The starting design is a nanobody that sits against its target, a pyridoxamine 5'-phosphate oxidase family protein from Bacillales, using all three binding loops (CDR1 to CDR3) and some framework. Structures and changes in binding alike come from computer prediction, not from the lab.

The target sequence is: MEPFDHWNIWKDVASQSFGFSFASVNPDGTPHVTPIGSLILSKDEPKGLYFQIFTSQMTRNLERNNRVCILAINSSKWFLLRSFLSRKFKTPPGVRLSGTVGEKRIATEDEIQSLKESLGLLGRFFKTGPGGLNIKYVREILFASVKPVYVGKLTKGLFE

The starting nanobody is: QLQLQESGPGLVKPSETLSLTCTVSGGSKLFTRTFDGWIRQPPGKGLEWIGHISDSGNTEYEPSLENRVTISVDTSKNQFSLKLSSVTAADTAVYYCARVVFGNEVSHRGQGTLVTVSS

In silico complex, binder last:
């Protein structure tokens, strides 16, 4: 599925995720999964970025193979409750965003502001420093494909 | 710096519609992972989530209010709104517009505006 088609829907589904699972490829071809909390998404284009912190194995993987798949699961309790009571998902309960990661660069003030807004109370404790809390550096992601999460009959008819 | 400011009438008669607007300034222009929404605090009680809306117009509402609430967004004016129909005295509260993250956590909010429902 082309990510530009229905980007507003995929962006909104992903934005309700507490965190993100980034799949990258190890040197031996096996999968590696890294939890990332700092993904932010473009409002109008199928792209995003994440802040490079706590990601040493993924960073090494990306130097050899810059492809990633990002799983985001809607963790909103109201979405889950409504879906349970109606026995149907109104929107997909998750999305897989696949694409390529660009080079490390310095974040803009707008990007840092967006991250701080997205972290809620945790954003008050973000700081730059040693030990992987480096919120100065980002890597961009250009999304090439989207695959909604389907759950049998609960998602029947959604974006199929 | 991100700022949110509520505007609208402070007094609404029972059975009528409460209507508020929030103006947003200083936030991120290009990227998002947040929603804009409304919360309220009835006298002597804790904060209650009303609902939120994305910049594309997709909404999520507190289920007990869903039949009475409409949240709308106007991105060209950097505004979003709340309409709550058929109000009663139980809807008297301080209403806050807010920037909302996953799990309905407020990352930023306005100063709040008291709305009283009274004959």

Numbering runs sequentially along each chain, without an antibody scheme. In CDR1, Phe31 lies against a target strand at Ile40 to Ser42 and against nearby Leu49, while the binder's Arg33 hydrogen-bonds to target backbone. CDR2 meets the target's helices at Lys11, Asp12 and Arg82, the framework rests on its Trp78, and CDR3 covers its Phe18 and the stretch from Glu117 to Leu121.

What happens on changing the binder's serine 56 to lysine, in CDR2? The replacement is predicted to be very harmful and is dropped. Ser56 rests against the target's Asn8 and hydrogen-bonds to its Lys11, whereas the lysine candidate cannot be placed reliably on the target. A long, positive side chain beside Lys11 plausibly brings both crowding and repulsion.

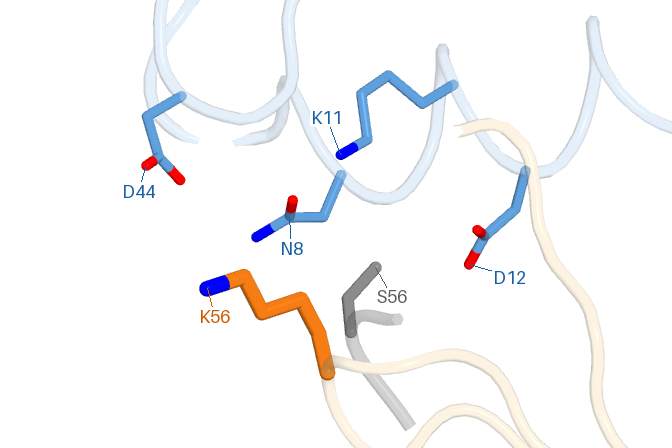
Serine 56 to lysine, with the old side chain gray, the new one orange, and target residues Asn8, Lys11, Asp12 and Asp44 blue. The close-ups each come from a single predicted structure, whose polar contacts are dashed; only those that persist from model to model count as bonds in the text.

How does arginine 33 to histidine, in CDR1, fare? It too is predicted to be very harmful, so the starting design remains the current lead. Arg33 lies against the target's Ser15 and Phe20 and bonds to the backbone of its Ser17, Phe18 and Gly37. With histidine, no dependable arrangement emerges. The shorter, usually neutral ring probably cannot match arginine's reach as a hydrogen-bond donor.

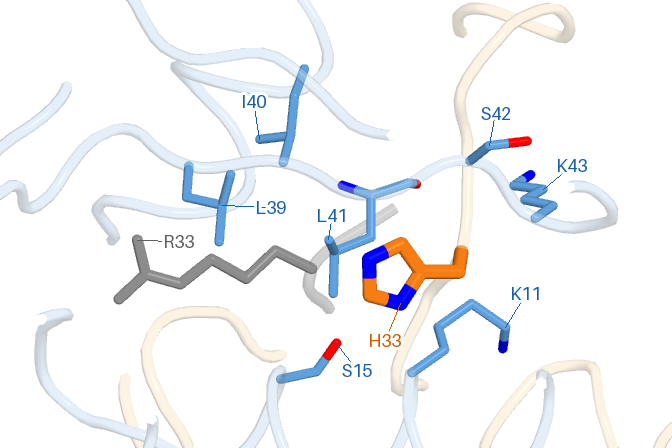
Arginine 33 to histidine, laid onto the earlier design's pose near target Ser15 and Leu39 to Lys43.

What about leucine 30 to lysine, in the same loop? This candidate is predicted to be helpful and becomes the current lead. Both residues pair backbone to backbone with the target's Lys43, and lysine gives up a backbone hydrogen bond to its Asp110. These contacts do not explain the gain, though a positive charge may suit the acidic surroundings.

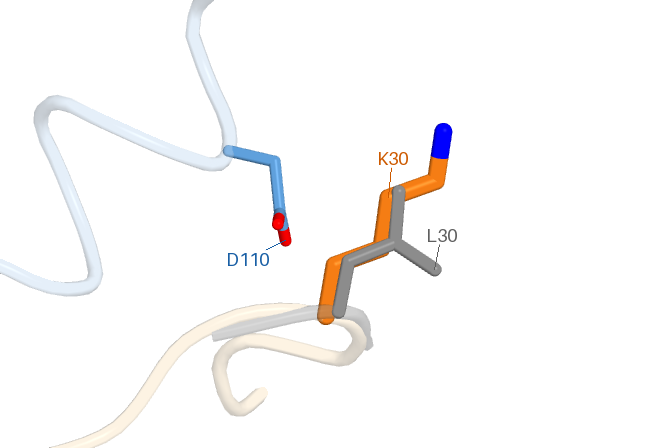
Leucine 30 to lysine, beside target Asp110.

Next door, what does lysine 29 to tyrosine do? Predicted to be helpful, it joins Lys30 in the current lead. Lys29 only grazes the target's Lys43 and Asp110, but Tyr29 lies along the target helix at Asp110, Gln113, Ser114 and Glu117, and hydrogen-bonds to Glu117. A broad ring with a polar tip seems to suit this surface, enough to outweigh contacts lost by the binder's Thr32 and Arg33.

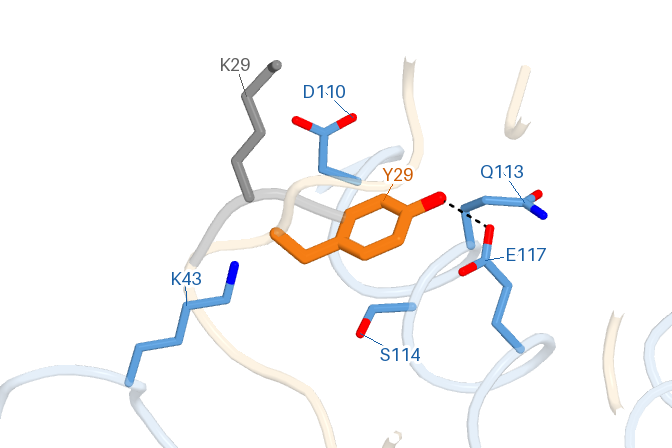
Lysine 29 to tyrosine, with target Lys43, Asp110, Gln113, Ser114 and Glu117.

What if phenylalanine 35 to valine, in CDR1, comes with tyrosine 61 to phenylalanine, in CDR2? The pair is predicted to be very harmful and is set aside. In the current lead, Phe35 covers the target's Asp12, Ser15 and Gln16, and the backbone of Tyr61 bonds to the target's Arg82. The candidate has no trustworthy placement. Valine may be too small to cover that helix, but this pair alone cannot assign the blame.

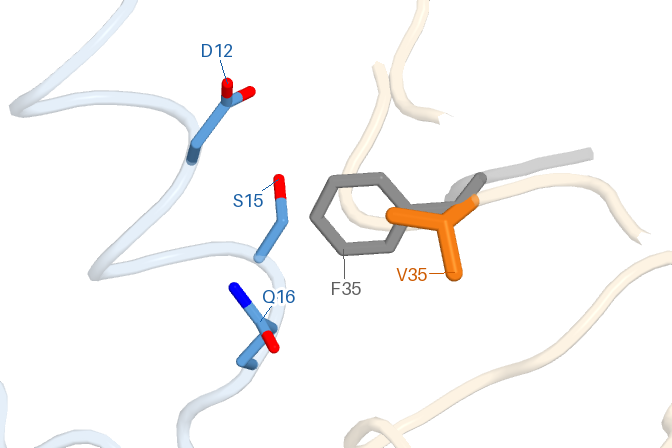
Phenylalanine 35 to valine, facing target Asp12, Ser15 and Gln16.

Does changing glutamate 60 to aspartate, in CDR2, matter? It is predicted to be harmless, with no gain, and the current lead stands. Either acid forms a salt bridge with the target's Arg82. Elsewhere, the binder's Leu2 and Asn104 pick up contacts while its Thr59 loses one. The exact length of this side chain appears unimportant.

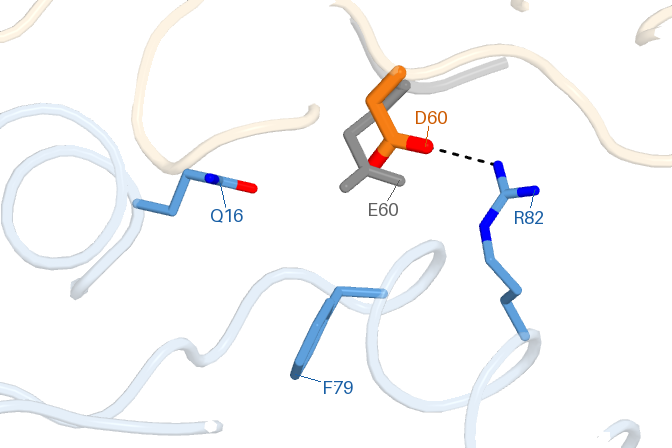
Glutamate 60 to aspartate, near target Gln16, Phe79 and Arg82.

In CDR3, what follows from valine 101 to threonine together with phenylalanine 102 to glycine? The combination is predicted to be helpful, and both replacements enter the current lead. Val101 rests on the target's Ser118, and Phe102 on its Gln16, Phe18 and Leu119, while their successors hardly reach the surface. However, the binder's Thr32 gains a hydrogen bond to target Ser114, and its Ser107 settles against target Glu117. A less bulky, more flexible loop may let neighbors seat better, though neither replacement can be credited separately.

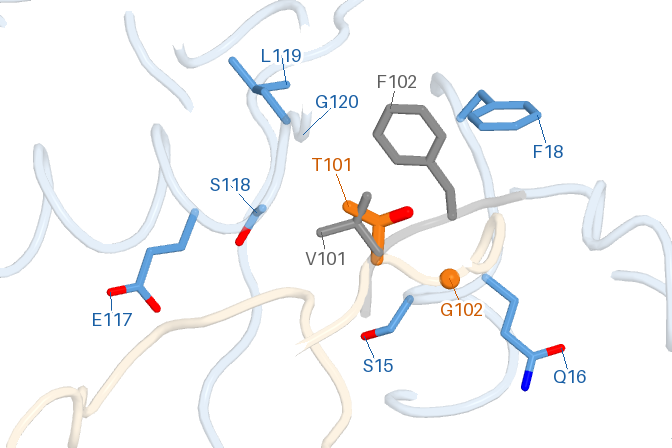
Valine 101 to threonine and phenylalanine 102 to glycine, with target Gln16, Phe18 and Glu117 to Gly120.

Back in CDR1, how does the design respond to phenylalanine 31 to tyrosine? The added hydroxyl is predicted to be harmless but brings no advantage, so Phe31 stays. Both rings lie against the target's Ile40 to Ser42 and Lys47 to Leu49, and the backbone bond to its Ser114 persists. This strand surface apparently accepts either aromatic ring.

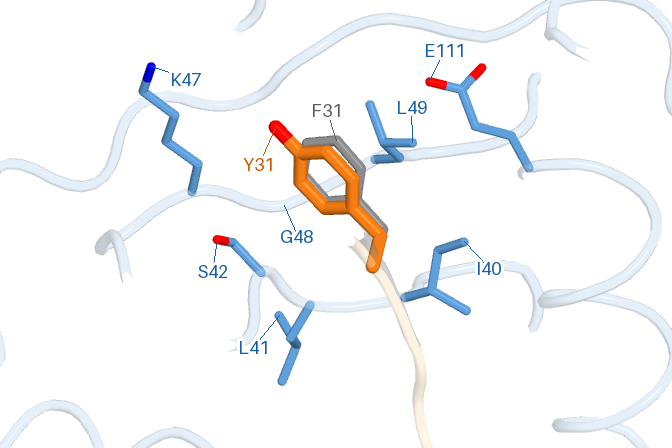
Phenylalanine 31 to tyrosine, among target Ile40 to Ser42 and Lys47 to Leu49.

And phenylalanine 31 to isoleucine? This replacement is predicted to be very harmful and is discarded. Isoleucine still meets the target's Ile40, Leu41 and Leu49, but trades its Ser42, Lys47 and Gly48 for Glu111 and Ser114. The binder's Tyr29, Thr32 and Arg33 also lose hydrogen bonds to the target helix. Being hydrophobic is evidently not enough: a short, branched side chain seems to unsettle the surrounding loop.

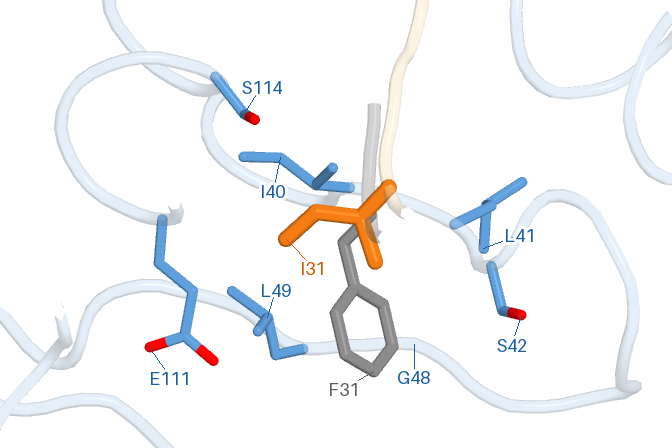
Phenylalanine 31 to isoleucine, with target Ile40, Leu41, Leu49, Glu111 and Ser114.

What comes of glycine 103 to isoleucine, in CDR3? It is predicted to be neutral, leaving the current lead in place. Glycine only brushes the target's Phe18, whereas isoleucine presses against its Phe18 and Ser75. The binder's Glu60 also gains hydrogen bonds to target Gln16 and Ser76. Added contact, then, need not improve predicted binding.

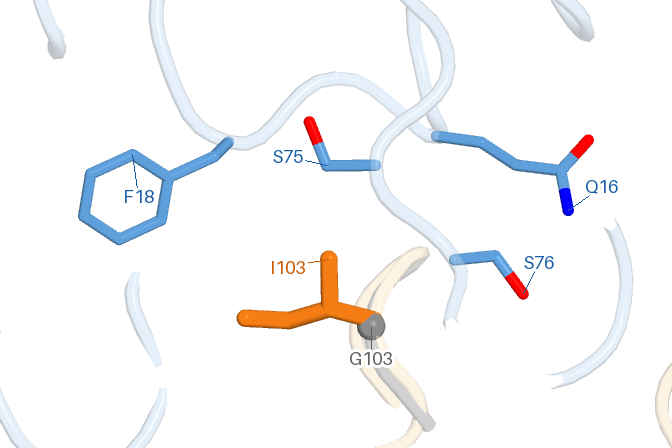
Glycine 103 to isoleucine, near target Gln16, Phe18, Ser75 and Ser76.

Would glycine 103 to methionine behave differently? Methionine is likewise predicted to be harmless, and it is not kept. It stretches across the target's Phe18, Ser75 and Ser76, well beyond glycine's reach, while the binder's Asn104 leaves target Trp78. The position seems to have room for bulk without rewarding it.

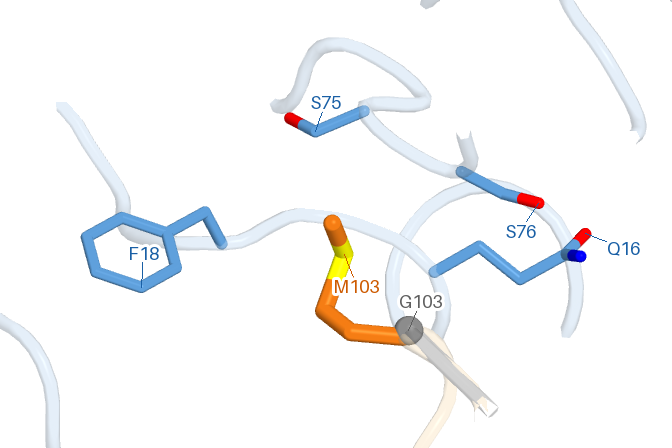
Glycine 103 to methionine, near target Gln16, Phe18, Ser75 and Ser76.

How about threonine 32 to isoleucine, in CDR1, combined with glutamate 60 to aspartate? Together they are predicted to be harmless, and the current lead is unchanged. Ile32 has no hydroxyl and loses the bond to target Ser114, but retains the backbone pairing with target Leu41 and the contact with Lys43. Asp60 keeps the salt bridge to target Arg82 while letting go of its Phe79. The lost contacts look dispensable.

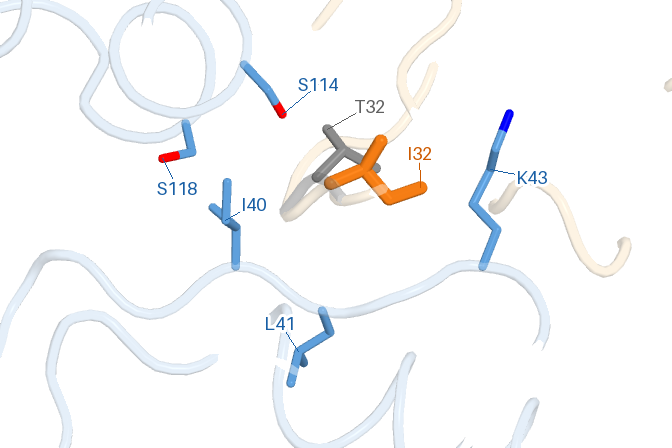
Threonine 32 to isoleucine, with target Ile40, Leu41, Lys43, Ser114 and Ser118.

What if glutamate 60 to aspartate accompanies glycine 103 to isoleucine? The effect is predicted to be neutral, and neither is adopted. Ile103 again meets the target's Phe18 and Ser75. This time Asp60 loses both the salt bridge with target Arg82 and the close contact with its Phe79. Either that bridge contributes little or the new packing offsets it.

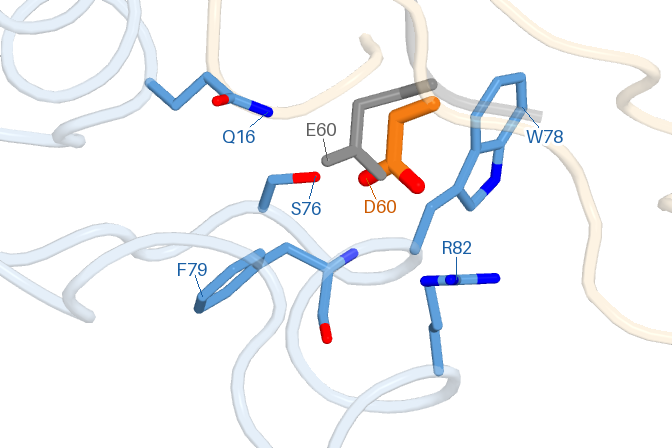
Glutamate 60 to aspartate, with target Gln16, Ser76, Trp78, Phe79 and Arg82.

Within CDR3, what does glycine 103 to isoleucine do alongside valine 106 to isoleucine? This pairing is predicted to be harmless but does not displace the current lead. Ile103 adds its usual contacts with target Phe18 and Ser75. Binder position 106 has no lasting contact with either side chain, which may be why the extra carbon goes unnoticed.

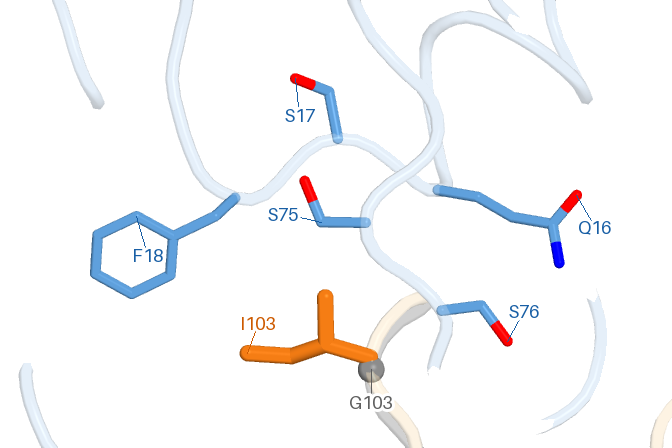
Glycine 103 to isoleucine, beside target Gln16 to Phe18, Ser75 and Ser76.

How does threonine 32 to isoleucine fare by itself? Alone it is also predicted to be harmless, and Thr32 stays. The hydrogen bond to target Ser114 disappears again, while the backbone pairing with its Leu41 and the contact with its Lys43 survive. This binder position probably works mainly through its backbone.

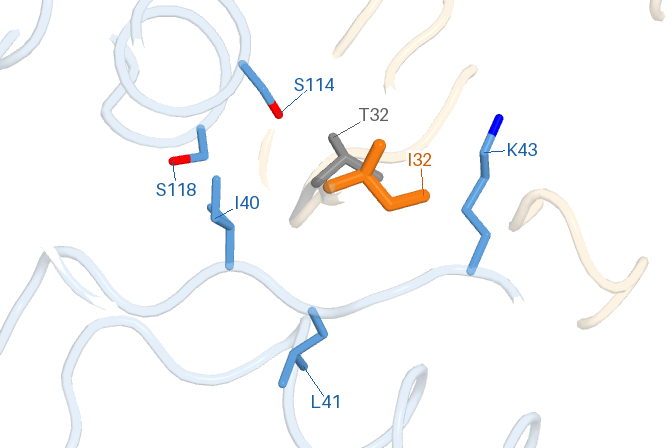
Threonine 32 to isoleucine, near target Leu41, Lys43 and Ser114.

What results from phenylalanine 31 to methionine, in CDR1, plus serine 107 to asparagine, in CDR3? The candidate is predicted to be harmful and is passed over. Met31 touches the same target strand residues as the ring does. Asn107 stays against target Glu117 but loses serine's bond to that residue's backbone, and the binder's His108 loses contact with it. Flexible methionine may fit less snugly, or the CDR3 losses may matter; the two cannot be separated here.

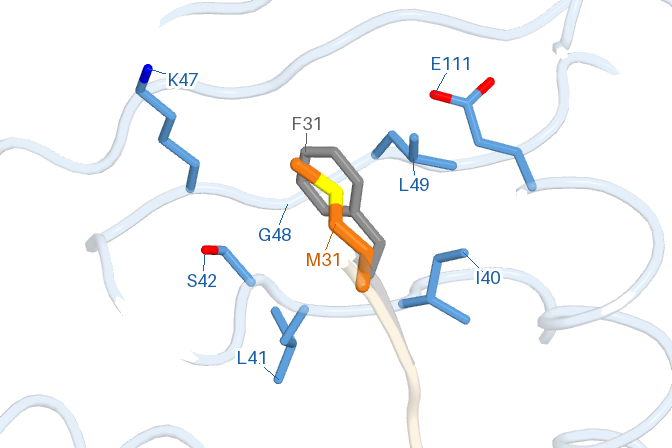
Phenylalanine 31 to methionine, among target Ile40 to Ser42 and Lys47 to Leu49.

What is the effect of tyrosine 29 to isoleucine, in CDR1? It is predicted to be very harmful, so Tyr29 remains. Isoleucine keeps only the backbone bond to target Lys43, giving up the packing on its Asp110, Gln113, Ser114 and Glu117 and the hydrogen bond to Glu117. The binder's Thr32 also loses its bond to target Ser114. Like lysine, isoleucine seems unable to cover this helix as tyrosine does.

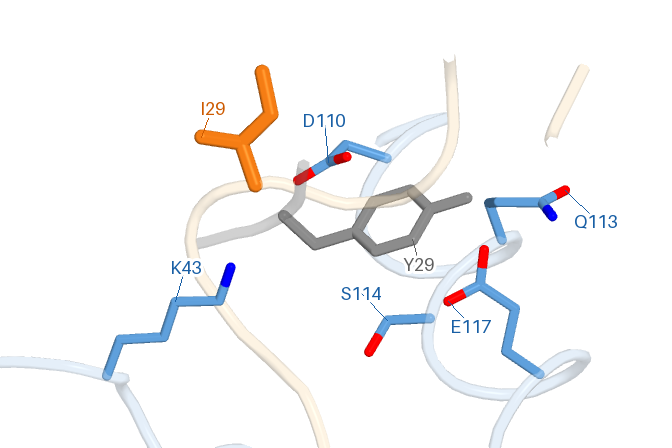
Tyrosine 29 to isoleucine, with target Lys43, Asp110, Gln113, Ser114 and Glu117.

What does tyrosine 61 to phenylalanine do on its own? Removing this CDR2 hydroxyl is predicted to be harmless, and the current lead holds. The bond to target Arg82 comes from the binder's backbone, so it persists. That points to phenylalanine 35 to valine as the likely source of harm in the earlier pair, although it is never tried alone and the current lead has since changed.

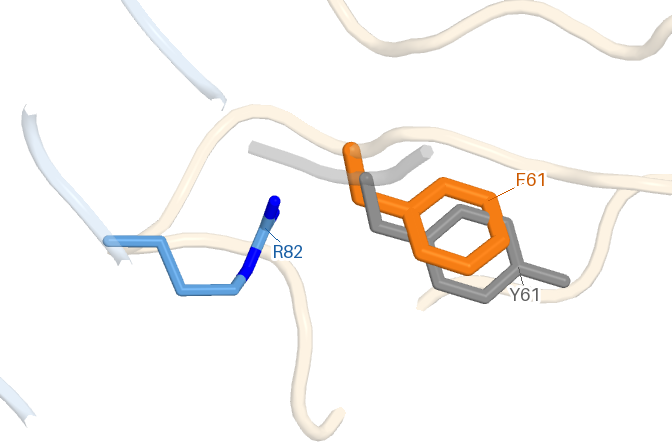
Tyrosine 61 to phenylalanine, beside target Arg82.

The best design overall carries lysine 29 to tyrosine, leucine 30 to lysine, valine 101 to threonine and phenylalanine 102 to glycine. Its interface is confidently modelled, and its predicted binding is far better than the starting design's.

Its sequence is: QLQLQESGPGLVKPSETLSLTCTVSGGSYKFTRTFDGWIRQPPGKGLEWIGHISDSGNTEYEPSLENRVTISVDTSKNQFSLKLSSVTAADTAVYYCARVTGGNEVSHRGQGTLVTVSS

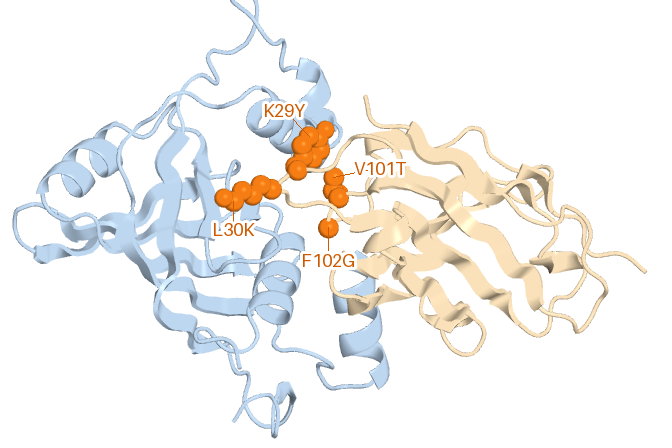
The whole final complex, with the target pale blue, the binder pale orange, and side chains that differ from the start as orange spheres.

Against this target, the predictions favor a binder anchored by CDR1. They favor tyrosine at 29, lying along the target helix from Asp110 to Glu117, and phenylalanine or tyrosine at 31, against the target strands around Ile40 and Leu49. Lysine is preferred to leucine at 30, where the final design shows a salt bridge to target Glu45. Arginine at 33 reaches the target's backbone, and phenylalanine at 35 is probably needed to cover its Asp12, Ser15 and Gln16.

Elsewhere in the binder, the predictions favor small, polar serine at 56, beside target Lys11, and threonine with glycine at 101 and 102, taken as a pair. Positions 32, 60, 61, 103 and 106 tolerate the replacements tried without benefiting. The choices predicted to be worth avoiding are isoleucine at 29 or 31, histidine at 33, lysine at 56, probably valine at 35, and methionine at 31 combined with asparagine at 107.